The target is a Kazal-like domain-containing protein from Bacteroidota.

Target sequence, whose residues take no prefix: MKTIALLFTVATVFLAATSCNKNRPDCFDKKLYRQHKNDLCTDDCPGVVGCDGKLYCNECYATRQGIHVK

Starting antibody Fv, numbered sequentially along its heavy (H:) and light (L:) chains: VH: QVQLVQSGAEVKKPGASVKVSCKAFGYTLTRYVIHWVRQAPGQGLEWVGWIQPKKGLTNYAQKFQGRVTMTRDTSISTAYMELSRLRSDDTAVYYCARILPPENTGFIWGQGTMVTVSS VL: DIQMTQSPSSVSASVGDRVTIACRASESISSYLNWYQQRPGKAPQLLIYAASSLQSGVPSRFSGSGSGTDFTLTINSLQPEDFATYYCQQGDISFGTFGGGTKLEIK

All structures and binding outcomes here are computed predictions, not assay results.

Problem: Round 1 makes the swaps H:V33L, H:P102M and L:I93M. H:V33 shares a backbone hydrogen bond with C45 and touches L55, H:P102 grazes D43 and Y61, and L:I93 lies against L55, Y56 and C57. Is predicted binding up, down or flat?

Solution: Down. The variant has no reliable placement on the target, so its contacts cannot show which swap is responsible. The starting design is kept.

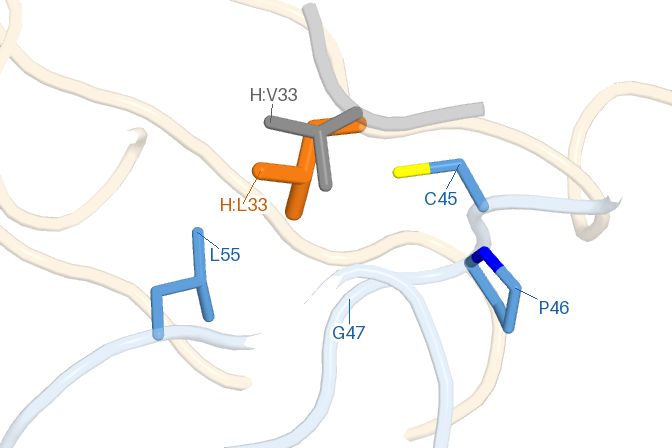
H:V33L near C45 and L55, with the old side chain gray, the new one orange and target residues blue. These views use one predicted model apiece and draw its polar contacts as dashes; the text counts only contacts that most of the models share.

Problem: Round 2 tries H:R31Q, H:Y32W and L:S94R. H:R31 bonds backbone to backbone with C45, H:Y32 rests on D44 and C45, and L:S94 hydrogen-bonds to the L55 backbone. Do the swaps weaken the interaction?

Solution: Yes, the predicted interaction is much weaker, and they are dropped. No dependable structure emerges. Tryptophan and arginine may be too bulky so near the target's backbone.

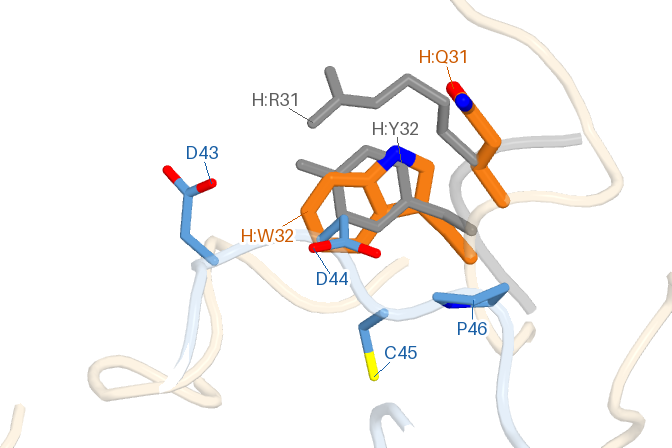
H:Y32W and H:R31Q beside D43, D44 and C45.

Problem: Round 3 combines H:R31K, H:V33L and L:Y32T. Both heavy-chain residues make backbone hydrogen bonds with C45, H:V33 also touches L55, and L:Y32 has no lasting target contact. What happens to binding?

Solution: Binding probably improves, and all three swaps enter the best design so far. Both backbone bonds survive, H:L33 reaches P46 as well as L55, and L:T32 still makes no regular contact. The longer leucine plausibly covers more nonpolar surface, though its effect is not isolated, and the same swap was part of the loss in round 1.

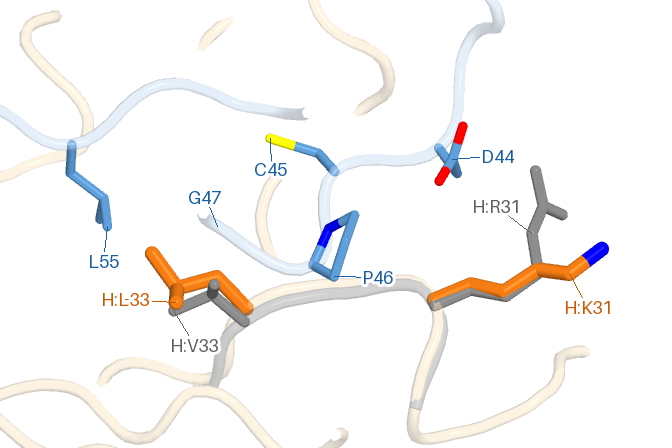
H:V33L and H:R31K near C45, P46 and L55, with the old binder laid onto the new pose.

Problem: Round 4 brings H:K31P, H:W50L and H:I99S. H:K31 bonds to the C45 backbone, H:W50 leans on L55, and H:I99 sits against C45. Do the swaps improve binding?

Solution: No, predicted binding is far worse, with no trustworthy pose, and the round 3 design stays. Leucine and serine probably cover less of L55 and C45, while proline may distort the backbone that pairs with C45.

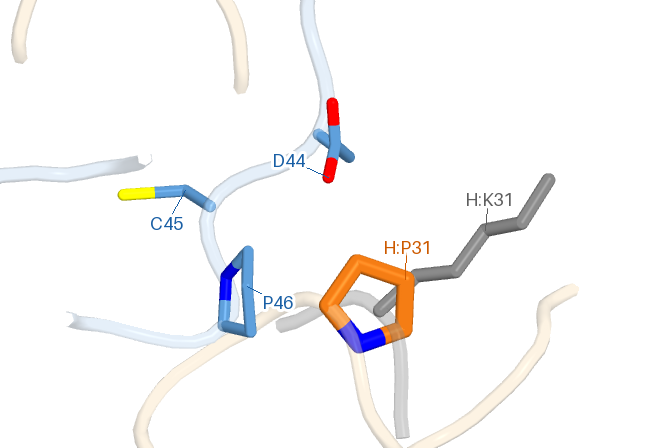
H:K31P near D44, C45 and P46, with the variant laid onto the earlier pose.

Problem: Round 5 tests H:Y32I, H:I99V and L:S28I. H:Y32 hydrogen-bonds to the D43 backbone and rests on D44 and C45, H:I99 touches C45, and L:S28 has no stable contact. Is modelled binding up, down or flat?

Solution: Down, so none is kept. H:V99 still meets C45, but H:I32 only brushes C45 and P46, the binder moves, and H:P102 loses its contact with D43. Losing tyrosine's ring and hydroxyl is a likely cause.

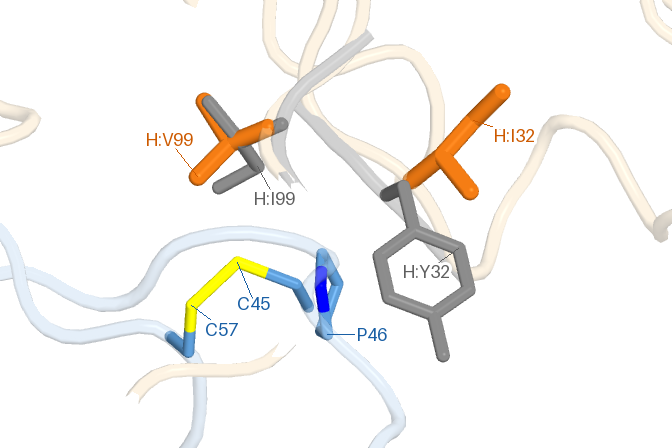
H:Y32I and H:I99V near C45, P46 and C57, with the old binder laid onto the new pose.

Problem: Round 6 makes H:L33P, L:I93G and L:S94E. H:L33 bonds to C45 and touches P46 and L55, L:I93 covers L55 through C57, and L:S94 bonds to the L55 backbone. Does this weaken the interaction?

Solution: Yes, the prediction is far weaker, and the variant is discarded. Its placement is uncertain, but proline has no backbone NH to donate and glycine no side chain to bury, so both hydrogen bonding and packing may suffer.

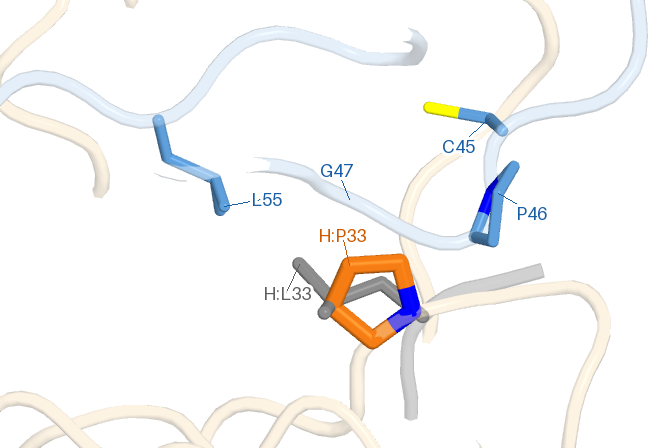
H:L33P beside C45, P46 and L55.

Problem: Round 7 introduces H:I99P, H:P101R and L:I93R. H:I99 contacts C45, H:P101 contacts D43, and L:I93 spans L55 through C57. What happens to binding?

Solution: It probably deteriorates sharply, leaving the best design so far unchanged. No convincing complex forms in the model. Arginine might suit acidic D43, but at L:93 it plausibly forces a charge onto a largely nonpolar patch.

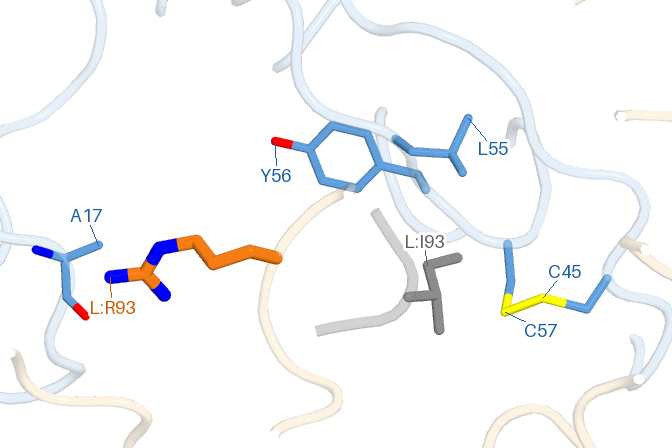
L:I93R near L55, Y56 and C57, with the variant laid onto the earlier pose.

Problem: Round 8 tries H:K31R, H:T105P and L:F95P. H:K31 pairs with the C45 backbone, while the other two make no consistent target contact. Do the swaps improve binding?

Solution: No, predicted binding worsens, and they are set aside. The pose is too uncertain for contacts to explain why. Arginine made the same backbone bond in the starting design, so altered loop shape is one possibility.

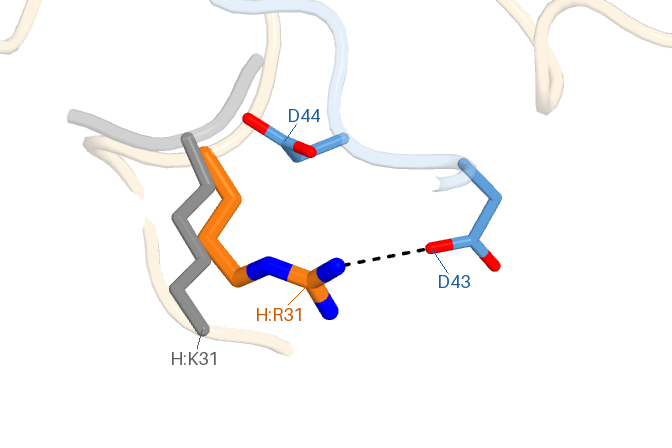
H:K31R beside D43 and D44.

Problem: Round 9 combines H:Y32E, L:S28Q and L:S94M. H:Y32 engages D43, D44 and C45, L:S28 has no regular partner, and L:S94 bonds to the L55 backbone. Is computed binding up, down or flat?

Solution: Far down, with no credible pose, and nothing carries forward. Glutamate puts a negative charge where tyrosine met two aspartates, so repulsion may contribute.

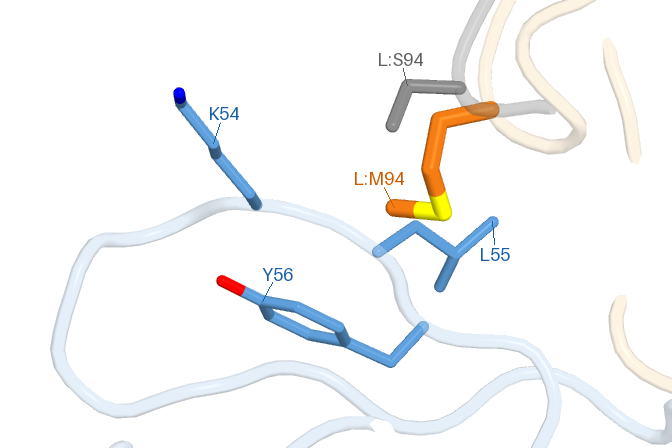
L:S94M near K54, L55 and Y56, with the variant laid onto the earlier pose.

Problem: Round 10 tests H:K31W, H:P102H and L:I93F. H:K31 bonds to C45, H:P102 nestles against D43, C57 and Y61, and L:I93 covers L55 through C57. Do the swaps weaken the interaction?

Solution: Yes, it is predicted to weaken greatly, and the round 3 design remains. The binder finds no clear position, perhaps because three larger, aromatic side chains crowd surfaces that already fit closely.

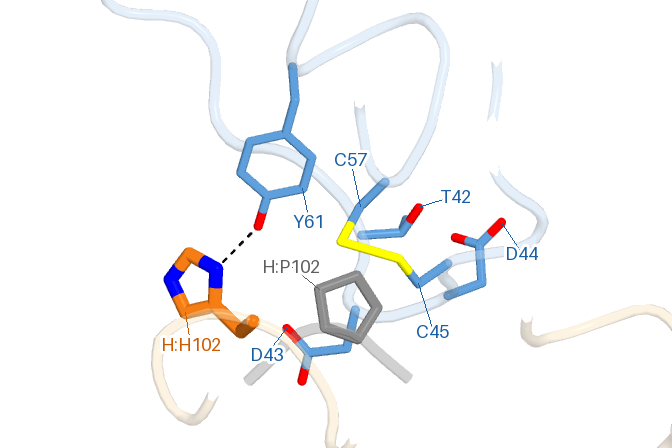
H:P102H among D43, C57 and Y61.

Problem: Round 11 makes H:P53I, H:P101G and H:T105P. H:P53 grazes P46, H:P101 rests on D43, and H:T105 has no lasting contact. What happens to binding?

Solution: It probably improves greatly, and this becomes the best design so far. H:I53 and H:P105 make no regular contact, and H:G101 only brushes D43. Elsewhere, H:E103 gains a hydrogen bond to Y61, while L:S94 loses its bond to L55. Flexible glycine and rigid proline may reshape the third heavy-chain loop to position H:E103 better. No single swap can take the credit, and H:T105P also appeared in the round 8 loss.

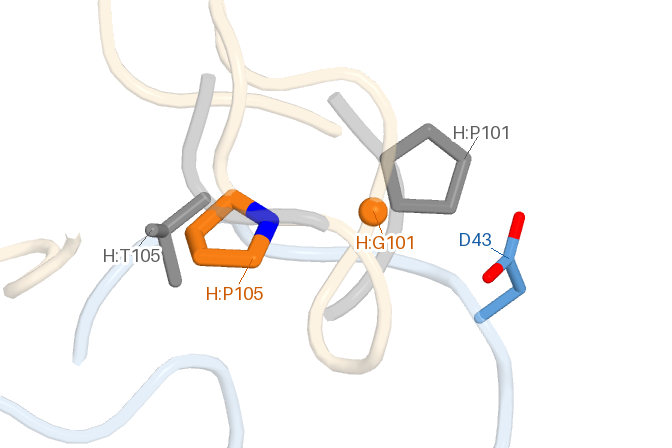
H:P101G and H:T105P shown with D43.

Problem: Round 12 brings H:I99N, H:E103D and L:I93S. Both isoleucines touch C45, and L:I93 also covers L55 through C57. H:E103 lies against Y61, hydrogen-bonds to it and forms a salt bridge with R64. Do the swaps improve binding?

Solution: No, predicted binding is much worse, and they are dropped. The binder shifts, bringing H:Q52 against P46, but H:D103 has no steady partner, and H:N99 and L:S93 merely skim the target. Aspartate is probably too short to replace glutamate, and the polar residues likely give up hydrophobic packing.

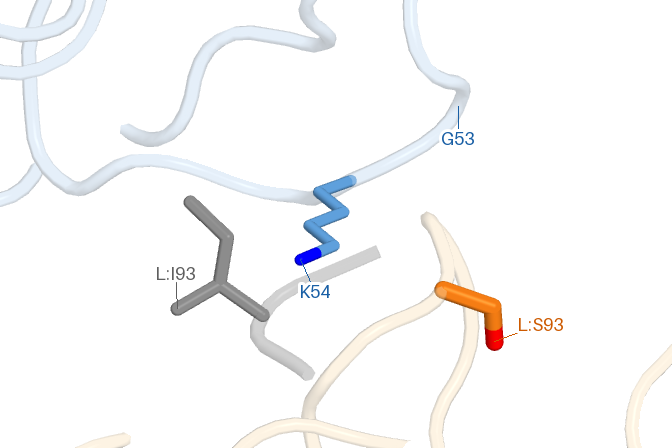
L:I93S near G53 and K54, with the old binder laid onto the new pose.

Problem: Round 13 joins H:L33V to H:E103D and L:I93S. H:L33 bonds to C45 and touches P46, G47 and L55, H:E103 holds Y61 and R64, and L:I93 covers C45 and L55 through C57. Is predicted binding up, down or flat?

Solution: Far down, so the round 11 design stays. In a shifted pose, H:V33 keeps only C45 and L55, H:D103 and L:S93 disengage, and H:Y32 leaves D44. Since H:I99 is intact here, suspicion falls on the two swaps shared with round 12, though the shorter valine may also matter.

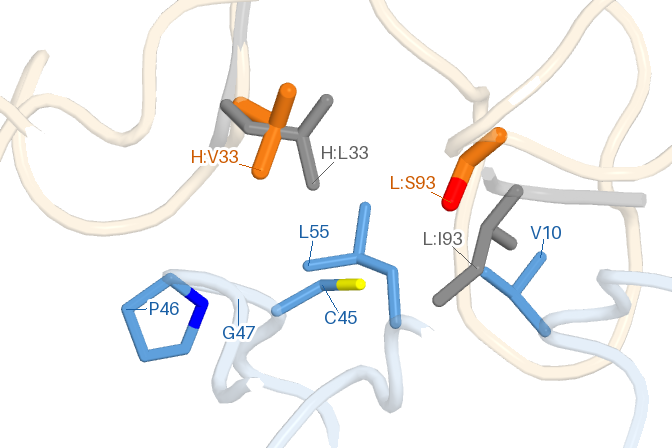
H:L33V and L:I93S near C45, P46 and L55, with the old binder laid onto the new pose.

Problem: Round 14 tries H:G101K, H:P102E and L:S94M. H:G101 grazes D43, H:P102 contacts D43, C57 and Y61, and L:S94 rests on L55. Does this weaken the interaction?

Solution: Yes, the modelled interaction weakens greatly, and the variant is rejected. H:K101 meets D43, H:E102 hydrogen-bonds to the C57 backbone, and L:M94 retains L55. However, the binder moves, H:Y32 loses its bond to D43, and H:E103 comes close to that like-charged aspartate. These costs seem to outweigh the new contacts.

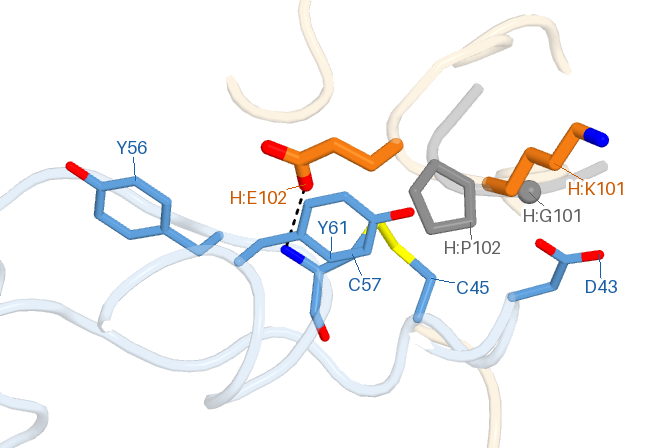
H:P102E and H:G101K near D43, C57 and Y61, with the old binder laid onto the new pose.

Problem: Round 15 combines H:Y32F, H:L33V and H:P102Y. H:Y32 bonds to the D43 backbone, H:L33 bonds to C45 and touches P46, G47 and L55, and H:P102 meets D43, C57 and Y61. What happens to binding?

Solution: It probably deteriorates badly, and none is kept. The binder repositions, with H:Y102 and H:E103 bonding to D43 through their backbones and H:L57 reaching V49. Yet H:F32 only skims the target, and both backbone bonds to C45 vanish, as does the bond from H:E103 to Y61. The missing hydroxyl at H:32 and added bulk at H:102 may pull the interface out of register.

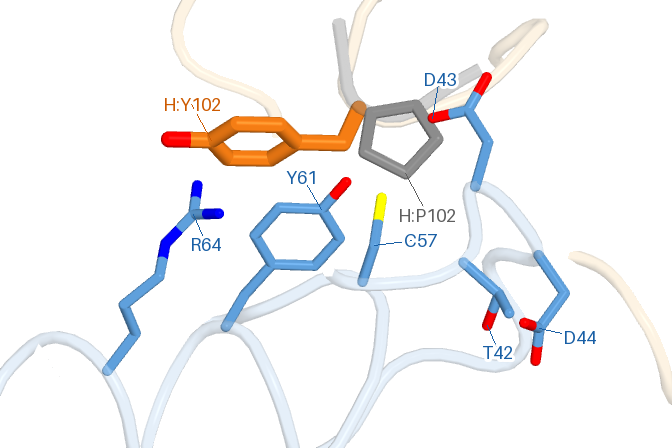
H:P102Y among D43, C57, Y61 and R64.

Problem: Round 16 tests H:L33W, H:W50Y and H:P102R. H:L33 lies along C45 through G47 and shares L55 with H:W50, while H:P102 touches D43, C57 and Y61. Do the swaps improve binding?

Solution: No, predicted binding is far worse, and the best design so far stands. Without a reliable pose the cause is uncertain, but tryptophan and arginine may overfill the spaces that leucine and proline occupy.

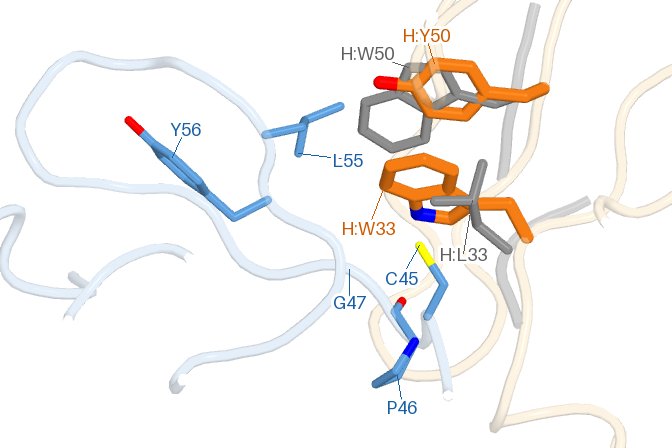
H:L33W and H:W50Y near C45, P46 and L55.

Problem: Round 17 makes H:L33Y, H:P102K and L:S94Y. H:L33 contacts C45 through G47 and L55, H:P102 meets D43, C57 and Y61, and L:S94 touches L55. Is computed binding up, down or flat?

Solution: Far down, and the swaps are discarded. H:Y33 keeps the C45 bond but loses P46 and G47, L:Y94 stays on L55, and H:K102 and H:E103 gain bonds to D43. As the binder shifts, H:K31 leaves D44 and H:Y32 loses its D43 bond. Larger side chains again appear to displace a better arrangement.

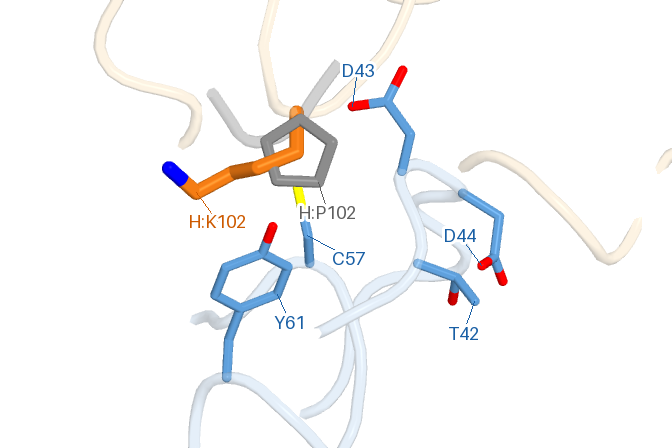
H:P102K among D43, C57 and Y61.

Problem: Round 18 introduces H:L100P, H:E103K and L:S94Y. H:L100 brushes D43, H:E103 engages Y61 and R64, and L:S94 rests on L55. Do the swaps weaken the interaction?

Solution: Yes, the predicted interaction is much weaker, and they are not adopted. No dependable complex emerges. Lysine likely turns attraction to R64 into repulsion, and the proline may bend the loop unfavorably.

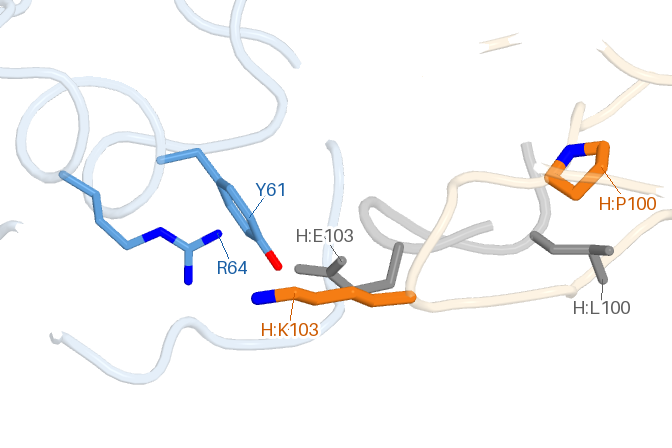
H:E103K and H:L100P with Y61 and R64, the variant laid onto the earlier pose.

The best design overall comes from round 11 and carries H:R31K, H:V33L, H:P53I, H:P101G, H:T105P and L:Y32T. It is predicted to bind far better than the starting design, with moderate confidence in its modelled interface.

Final sequence: VH: QVQLVQSGAEVKKPGASVKVSCKAFGYTLTKYLIHWVRQAPGQGLEWVGWIQIKKGLTNYAQKFQGRVTMTRDTSISTAYMELSRLRSDDTAVYYCARILGPENPGFIWGQGTMVTVSS VL: DIQMTQSPSSVSASVGDRVTIACRASESISSTLNWYQQRPGKAPQLLIYAASSLQSGVPSRFSGSGSGTDFTLTINSLQPEDFATYYCQQGDISFGTFGGGTKLEIK

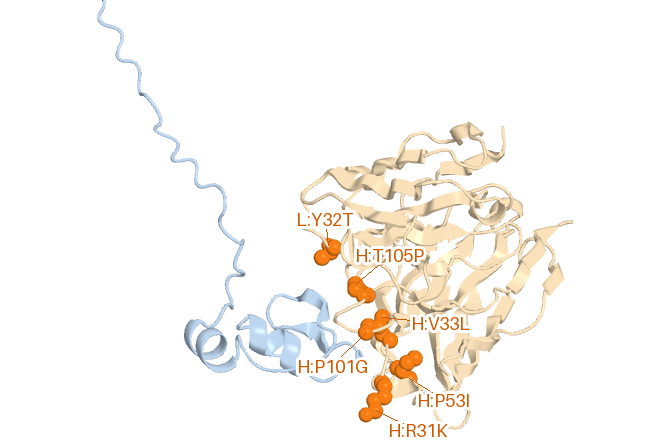
The whole final complex, with the target pale blue, the binder pale orange and side chains that differ from the start as orange spheres.

The predictions favor a binder that pairs with the backbone of the target loop from D43 to G47. H:K31 and H:L33 bond to C45 through their own backbones, while the side chains of H:Y32 and H:Q52 bond to D43 and G47, respectively. Around these bonds, the models favor closely fitted nonpolar groups: leucine at H:33 against P46 and L55, tryptophan at H:50 on L55, and isoleucines at H:99 on C45 and at L:93 across C45 and L55 through C57. They also prefer a small serine at L:94, a compact proline at H:102, and a glutamate at H:103 long enough to reach Y61 and R64, possibly helped by H:G101 and H:P105.

The predictions disfavor aromatic bulk or proline at H:33, larger residues at H:102 or L:94, replacing H:Y32, polar substitutes for the two isoleucines, and shortening H:E103 or reversing its charge. Because the swaps always come in groups, each preference is an inference. New contacts do not appear to pay when they move the binder off those it already makes.